# Fitting an antibody Fv to ferrous iron transport protein A

This site on ferrous iron transport protein A from Ruminococcus poses a problem of mixed chemistry. A binder must cover prolines and other nonpolar side chains while accommodating basic residues, hydroxyls and exposed backbone. All structures and binding outcomes here are computational predictions, untested by experiment.

Target sequence: MPSEKPVRPLHTLAYGETAVITSMYLHGAIRQRLQDLGWITGTAVRCLHTAGGGDPTAYAVRGGVVALRKCDAKMILVQ

Starting Fv: VH: EVQLVESGGGLVKPGGSLRLSCAASGFNFSNSVMHWVRQTPEKRLEWVATIISPERLQYFPDSVKGRFTISRDNAKNSLYLQMNSLRAEDTAVYYCARQAYIYGDRGVYTRFVWGQGTTVTVSS VL: DIVMTQTPLSLSVTPGQPASISCKSSQRDSGYDDKIYVNWYLQKPGQSPQLLIYYTSNRDSGVPDRFSGSGSGTDFTLKISRVEAEDVGVYYCMQPDFLPFTFGGGTKVEIK

A model of the two together, with the target as the first chain:
Amino acid sequence: MPSEKPVRPLHTLAYGETAVITSMYLHGAIRQRLQDLGWITGTAVRCLHTAGGGDPTAYAVRGGVVALRKCDAKMILVQ
Amino acid sequence: EVQLVESGGGLVKPGGSLRLSCAASGFNFSNSVMHWVRQTPEKRLEWVATIISPERLQYFPDSVKGRFTISRDNAKNSLYLQMNSLRAEDTAVYYCARQAYIYGDRGVYTRFVWGQGTTVTVSS
Amino acid sequence: DIVMTQTPLSLSVTPGQPASISCKSSQRDSGYDDKIYVNWYLQKPGQSPQLLIYYTSNRDSGVPDRFSGSGSGTDFTLKISRVEAEDVGVYYCMQPDFLPFTFGGGTKVEIK
């Protein structure tokens, strides 16, 4: 069942779409901050909305909200 | 029953080009993250490319960035590596690899499923 | 890049004796549980690498229980409790969590 969903970069989620984090390739402080907020593999993430300029996009994990630019979101894989 | 079979290796002069192919079967190729990994004559393993479907987002280490291109044809279940401006240090066995996920209690775990390899020799 | 340093470069082991292989990462993952996770592969002569251990300590399906993995912080160990003839080959540690993915330099295990 899970293997039938495509693995995608996080930035490709549509508004309201939920997926499970499968990989996080970010480095440094941004990685540490996200992981401290519960962004770990196996955790669900939901796309909330995108700013008026198309970037950054807000995502929810475990009730917390984080805005990520596309350059960071593309380094997080979901399915 | 997962099978990955590489082809297209050979002898090429420095500065030359070569295109590797990988035929895949036994899994949902179009949904999978695919990689190329190489093994040098000294037996060191090095990751060289990643491609994600459907957006075909590509990742490369600095050592090959700008010289190698990874691509896929989901209709043919085929993965490709275009290697340009080849150097002696690119001599290696090149493996096609599928990124497989294991869903565990503490998270989602990543492992590679490896193909058979194809040999590239870059020599004057 | 995360450098994975593997020691020793080779082992010559009497059949039935234990073996231990070390892998050190150049940095740790300081977020969730403050450590890198590693996979261990065995490349038998003439074959492609085969997974033994994923996520530091979990045996892959079909891997004998004489293989075990452990790790803390930046230090990781693969142990073979009783080396057998079919265990001959080159062992690699690998971190799958950061790009670029990186591998240890390999440890050749031989029977003497």

Numbering is sequential along each chain. Binder residues are marked VH or VL, and unmarked residues belong to the target. Each variant is made from, and compared with, the parent sequence, the best design so far.

## 1. VH I52V and VH E55Q

VH I52 rests against P9 and L77, and VH E55 against T12. The variant outperforms the starting design in silico and becomes the parent sequence. Both positions keep their contacts, and the valine adds R8, although hydrogen bonds to T22 and S23 disappear elsewhere. The gain may come from the smaller side chain, the removed charge, or both.

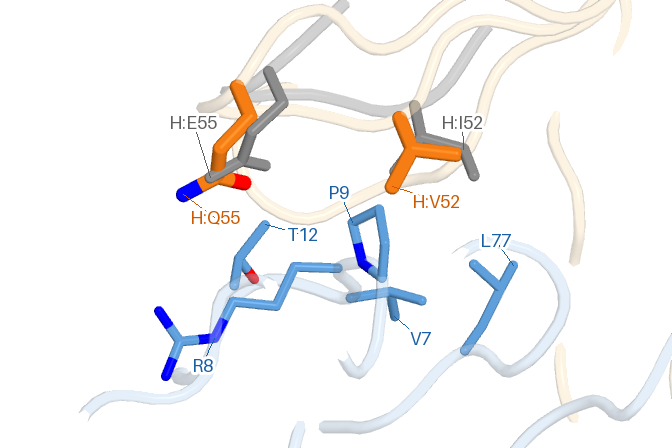
VH I52V and VH E55Q near R8, P9, T12 and L77, with old side chains gray, new ones orange and target residues blue. Throughout, dashed lines are the polar contacts of just the one model drawn; the text goes by what most predictions agree on, which may be fewer bonds.

## 2. VH R56D and VL F98Y

VH R56 has no lasting target contact, while VL F98 lies against H27 and R31. The modelled interaction gets weaker. Tyrosine keeps that packing and adds a hydrogen bond to R31, and aspartate makes no contact, so the cost may be an indirect effect of charge reversal.

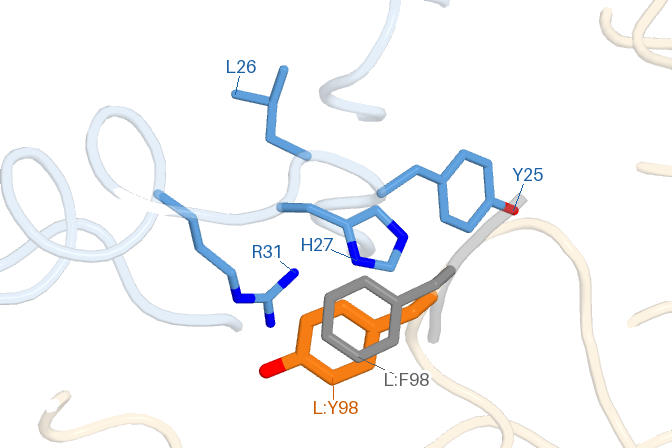
VL F98Y beside Y25, L26, H27 and R31.

## 3. VH R56D and VH F112L

Neither original residue steadily touches the target. The variant is a poorer predicted binder. Neither replacement makes contact either. Two setbacks sharing VH R56D cast suspicion on it, without isolating it.

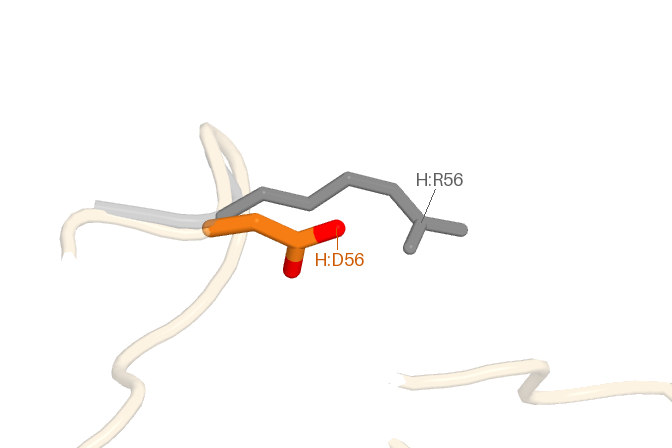
VH R56D, with no target residue close enough to draw.

## 4. VH S30A and VH N31L

VH S30 makes no steady contact, but VH N31 hydrogen-bonds to the backbone of S3 and E4 and packs against K5 and P6. This pair underperforms in silico. Leucine keeps the packing and a main-chain bond to V7, but cannot reproduce the amide's hydrogen bonds, a plausible source of the loss.

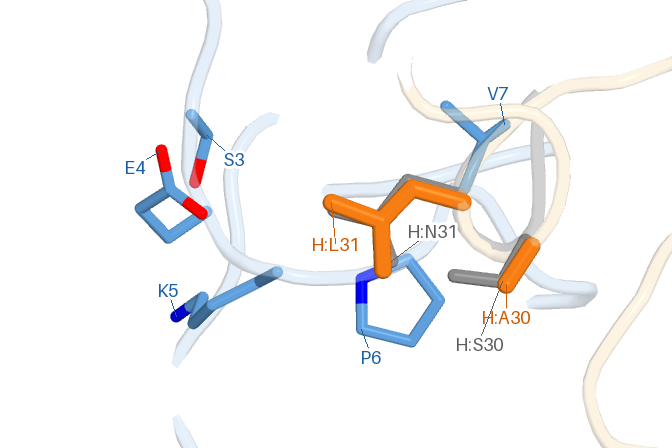
VH S30A and VH N31L along the target segment from S3 to V7.

## 5. VL R28N and VL L99Q

VL R28 leans on H27, and VL L99 on Y25. The result is a far poorer predicted binder. It has no reliable pose from which to read contacts. Replacing a nonpolar partner of Y25 with an amide may contribute.

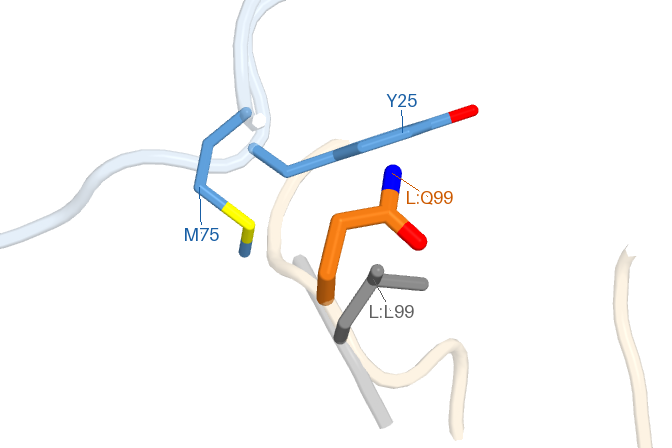
VL L99Q near Y25 and M75, with the variant superimposed on the parent's pose.

## 6. VL Y32D and VL D34E

VL Y32 covers G28, A29 and Q32, and VL D34 hydrogen-bonds to the G28 backbone. With both changed, the modelled interaction gets weaker. The new aspartate loses touch with the target, while glutamate trades the backbone bond for a salt bridge to R31. That charge pair apparently cannot repay the losses.

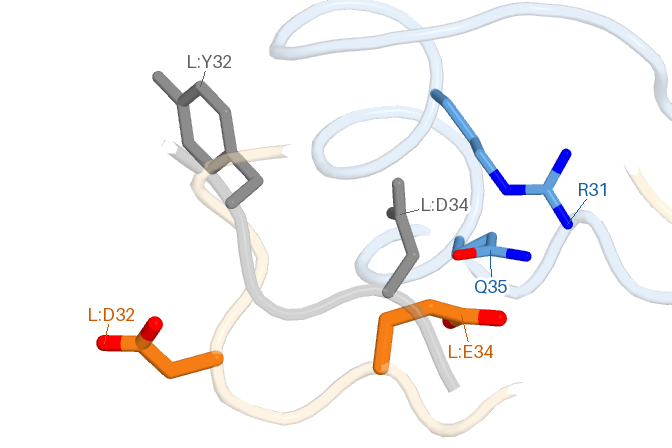
VL Y32D and VL D34E near R31 and Q35, with the parent superimposed on the new pose.

## 7. VH L57V and VL F98Y

VH L57 touches P9 and K74, and VL F98 touches H27 and R31. This variant is a better predicted binder and becomes the parent sequence. Valine adds contact with H11, tyrosine adds a hydrogen bond to R31, and VH Y59 now packs against K74. Either change could help, since both gain partners without losing any. The result also strengthens the suspicion of VH R56D in variant 2.

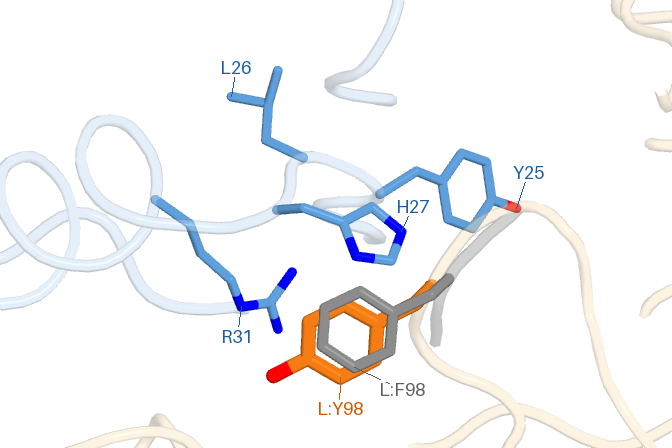
VL F98Y with Y25, L26, H27 and R31.

## 8. VH A100R and VH G107T

VH A100 has no steady contact, and VH G107 only grazes T41. The variant underperforms badly in silico. Threonine hydrogen-bonds to T41, and VH Y101 to T22 and S23, so the contacts do not explain the decline. The bulky arginine, which finds no target partner, or the loss of glycine's flexibility may strain the loop.

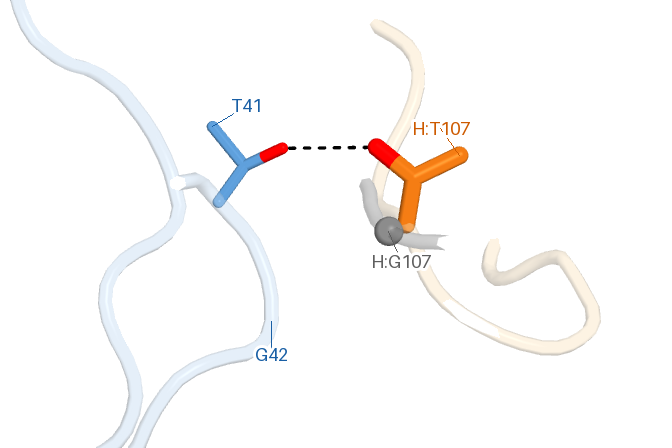
VH G107T beside T41 and G42.

## 9. VH G107T and VL P96L

VH G107 and VL P96 lightly brush T41 and Y25, respectively. The modelled interaction gets much weaker. Both contacts remain marginal. Glycine permits unusual backbone angles and proline restricts them, so altered loop shape is a reasonable inference.

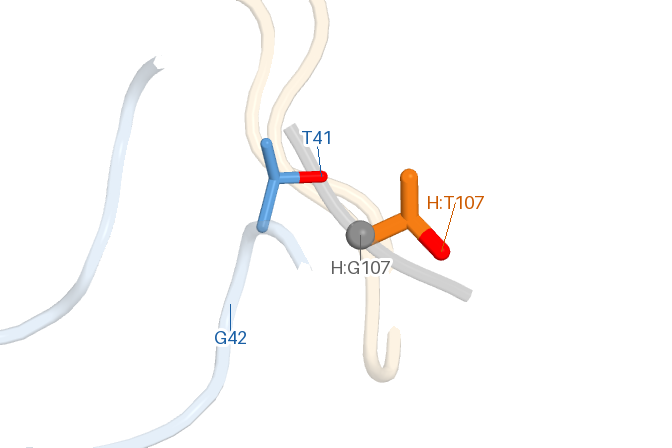
VH G107T near T41 and G42.

## 10. VH Y103N and VL Y98L

VH Y103 packs against P2 and hydrogen-bonds to Q79, while VL Y98 covers H27 and R31 and hydrogen-bonds to the latter. Replacing both gives a poorer predicted binder. Asparagine merely skims M1, and leucine keeps the packing without the bond. Tyrosine's combination of ring and hydroxyl probably matters at one or both positions.

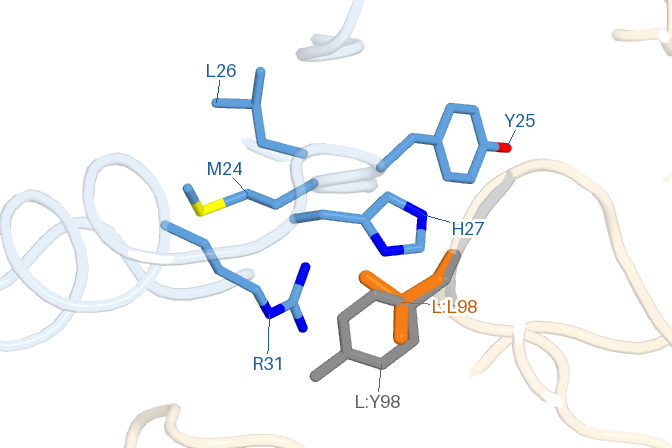
VL Y98L near Y25, H27 and R31.

## 11. VL P96S and VL D97T

VL P96 grazes Y25, and VL D97 makes faint contact with M24, Y25 and R31. In silico, the variant underperforms by a wide margin. These faint contacts persist, but neighbouring VL Y98 loses its bond to R31, suggesting that the original pair helps position the loop.

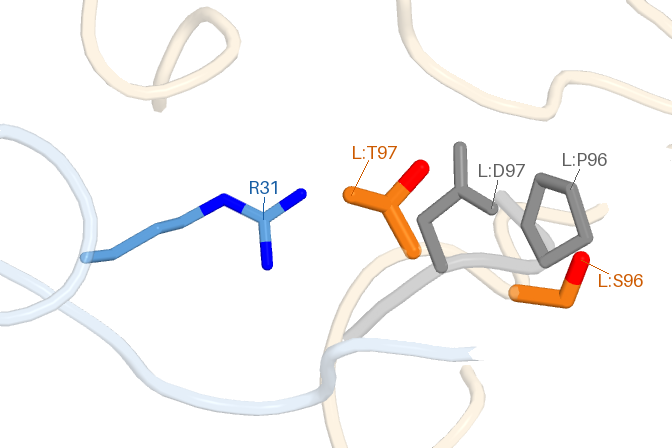
VL P96S and VL D97T near R31.

## 12. VH V52W and VL D34G

VH V52 sits among R8, P9 and L77, while VL D34 scarcely reaches R31. The modelled interaction gets far weaker. Glycine makes no contact. Tryptophan reaches Y25, M75 and the K74 backbone, but VH N31 loses its contacts with K5 and V7. The large ring may gain its new partners by displacing the target's N-terminal segment.

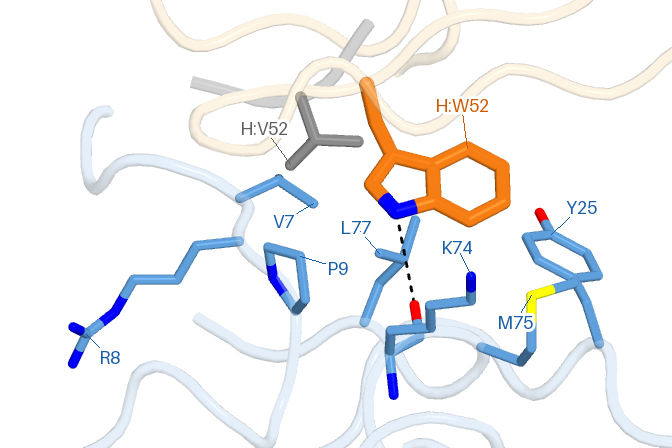
VH V52W among V7, P9, Y25, K74, M75 and L77.

## 13. VH Q55T and VH V108T

VH Q55 touches T12, and VH V108 packs against T22 and T41. The variant performs about equally in silico, so the parent sequence stays. VH T55 still meets T12, and VH T108 keeps the T22 contact and a backbone bond to T41, though it no longer packs against T41. Threonine's valine-like shape may explain the tolerance.

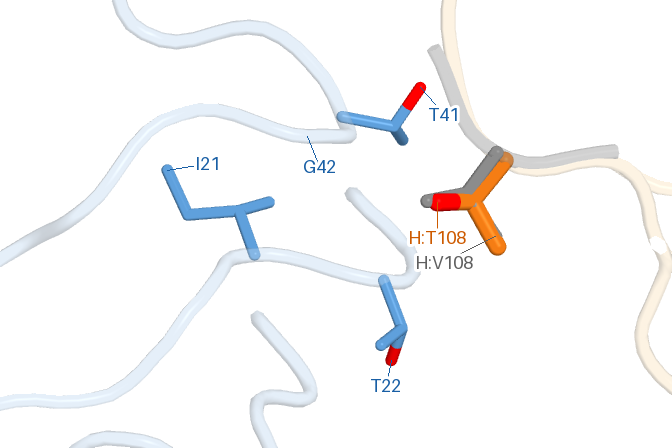
VH V108T beside T22 and T41.

## 14. VH Q55G and VL D34E

VH Q55 rests on T12, and VL D34 lies at the fringe of R31. The modelled interaction is essentially unchanged, and neither change is kept. Glycine gives up T12, while glutamate hydrogen-bonds to the G28 backbone. These effects may cancel, or both may be small.

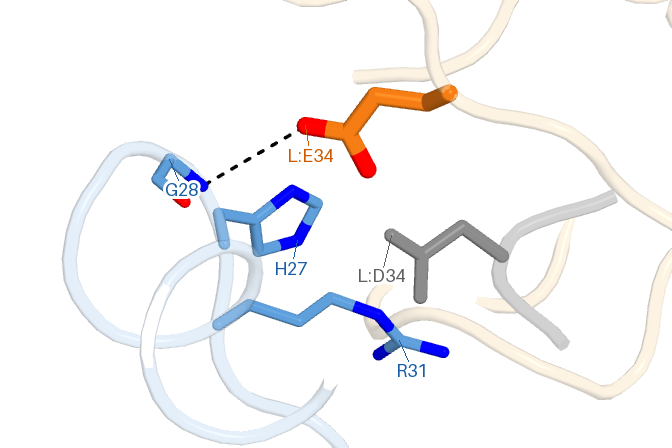
VL D34E near H27, G28 and R31, with the parent overlaid on the new pose.

## 15. VH V108H and VL D97I

VH V108 packs against T22 and T41 and bonds to T41 through its backbone; VL D97 skirts M24, Y25 and R31. This is a much poorer predicted binder. Histidine retains only T22, and the bonds from VH Q99 to Y25 and VL Y98 to R31 vanish. A poorly fitting ring or the loss of a loop-supporting aspartate could be responsible.

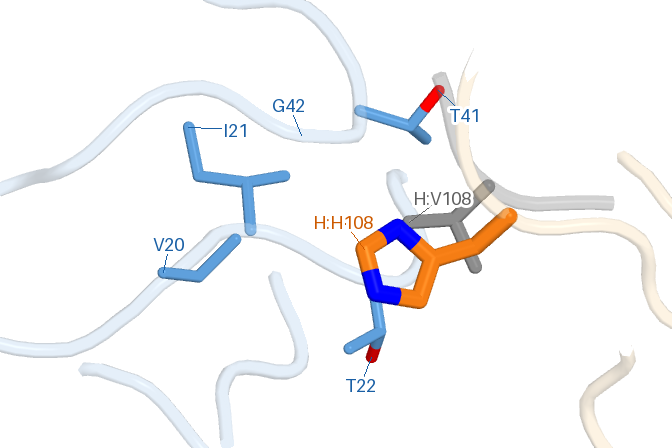
VH V108H near T22, T41 and G42.

## 16. VH Y101S and VL F101Y

VH Y101 spans V7 and T22, and VL F101 meets Y25. The pair underperforms severely in silico. The new tyrosine adds a hydrogen bond to Y25, but serine makes no steady contact, and VH N31 loses K5 and V7. Removing the VH ring probably leaves a gap that loosens nearby packing.

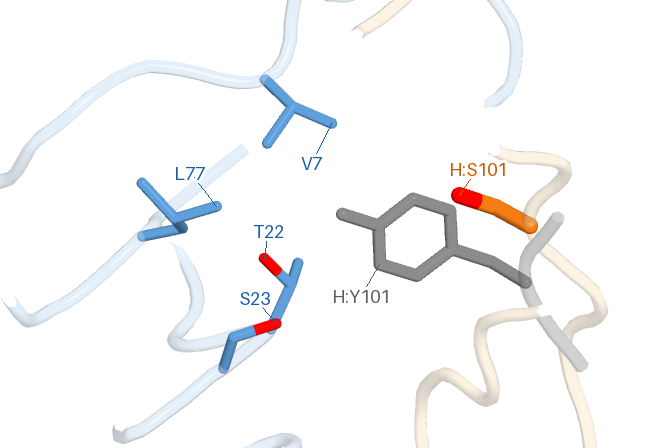
VH Y101S near V7, T22, S23 and L77.

## 17. VH V52L and VH T110H

VH V52 contacts R8, P9 and L77, whereas VH T110 only brushes T22 and S23. The modelled interaction gets much weaker. Leucine keeps the same partners and histidine remains peripheral, but the backbone bond between VH N31 and V7 is lost. Added bulk at either position may shift the fit, though the contacts explain little of so large a decline.

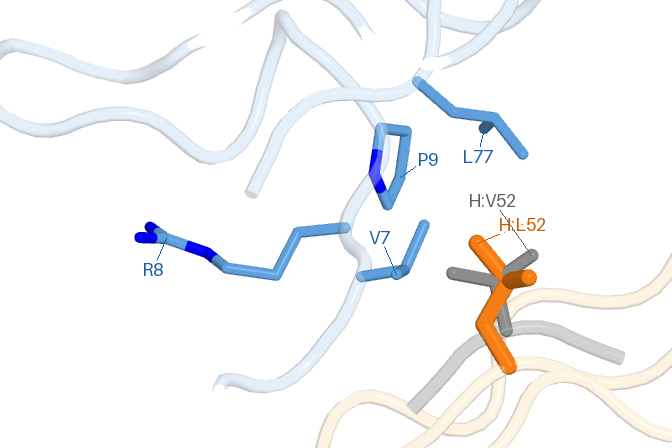
VH V52L among V7, R8, P9 and L77.

## What this target wants from a binder

The best design overall is variant 7, carrying VH I52V, VH E55Q, VH L57V and VL F98Y.

Final Fv: VH: EVQLVESGGGLVKPGGSLRLSCAASGFNFSNSVMHWVRQTPEKRLEWVATIVSPQRVQYFPDSVKGRFTISRDNAKNSLYLQMNSLRAEDTAVYYCARQAYIYGDRGVYTRFVWGQGTTVTVSS VL: DIVMTQTPLSLSVTPGQPASISCKSSQRDSGYDDKIYVNWYLQKPGQSPQLLIYYTSNRDSGVPDRFSGSGSGTDFTLKISRVEAEDVGVYYCMQPDYLPFTFGGGTKVEIK

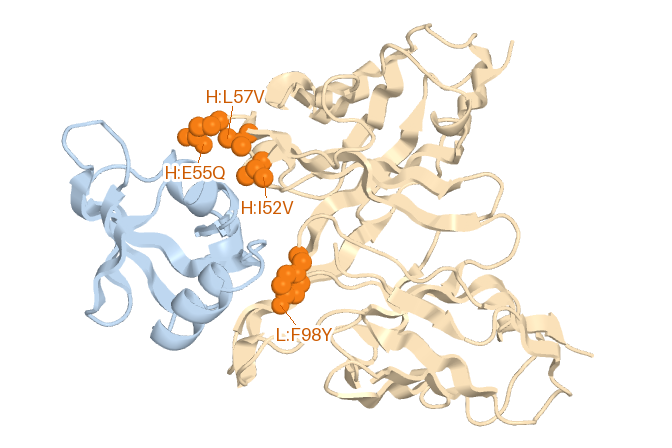
The final complex, with the target pale blue, the binder pale orange and side chains that differ from the start as orange spheres.

Because the changes come in pairs, preferences at single positions remain inferences. Along the target's proline-rich N-terminal segment, the predictions favor a hydrogen-bonding amide at VH N31 and compact nonpolar side chains at VH V52 and VH V57. They favor aromatic rings at VH Y101, across V7 and T22, and at VH Y103, between P2 and Q79. A small branched residue suits VH V108 beside T22 and T41, while VH Q55 appears tolerant.

Around Y25, H27 and R31, the favored design places nonpolar VL L99 and VL F101 against Y25 and uses VL Y98 for both packing and hydrogen bonding. It also retains two untested contacts, the VL D29 salt bridge to R31 and VH Y59 against K74 and M75.

The predictions disfavor variants that enlarge VH V52, strip away contacting rings, or replace likely loop supports such as VH R56, VH G107, VL P96 and VL D97. An added hydrogen bond seems worthwhile only when the surrounding fit survives.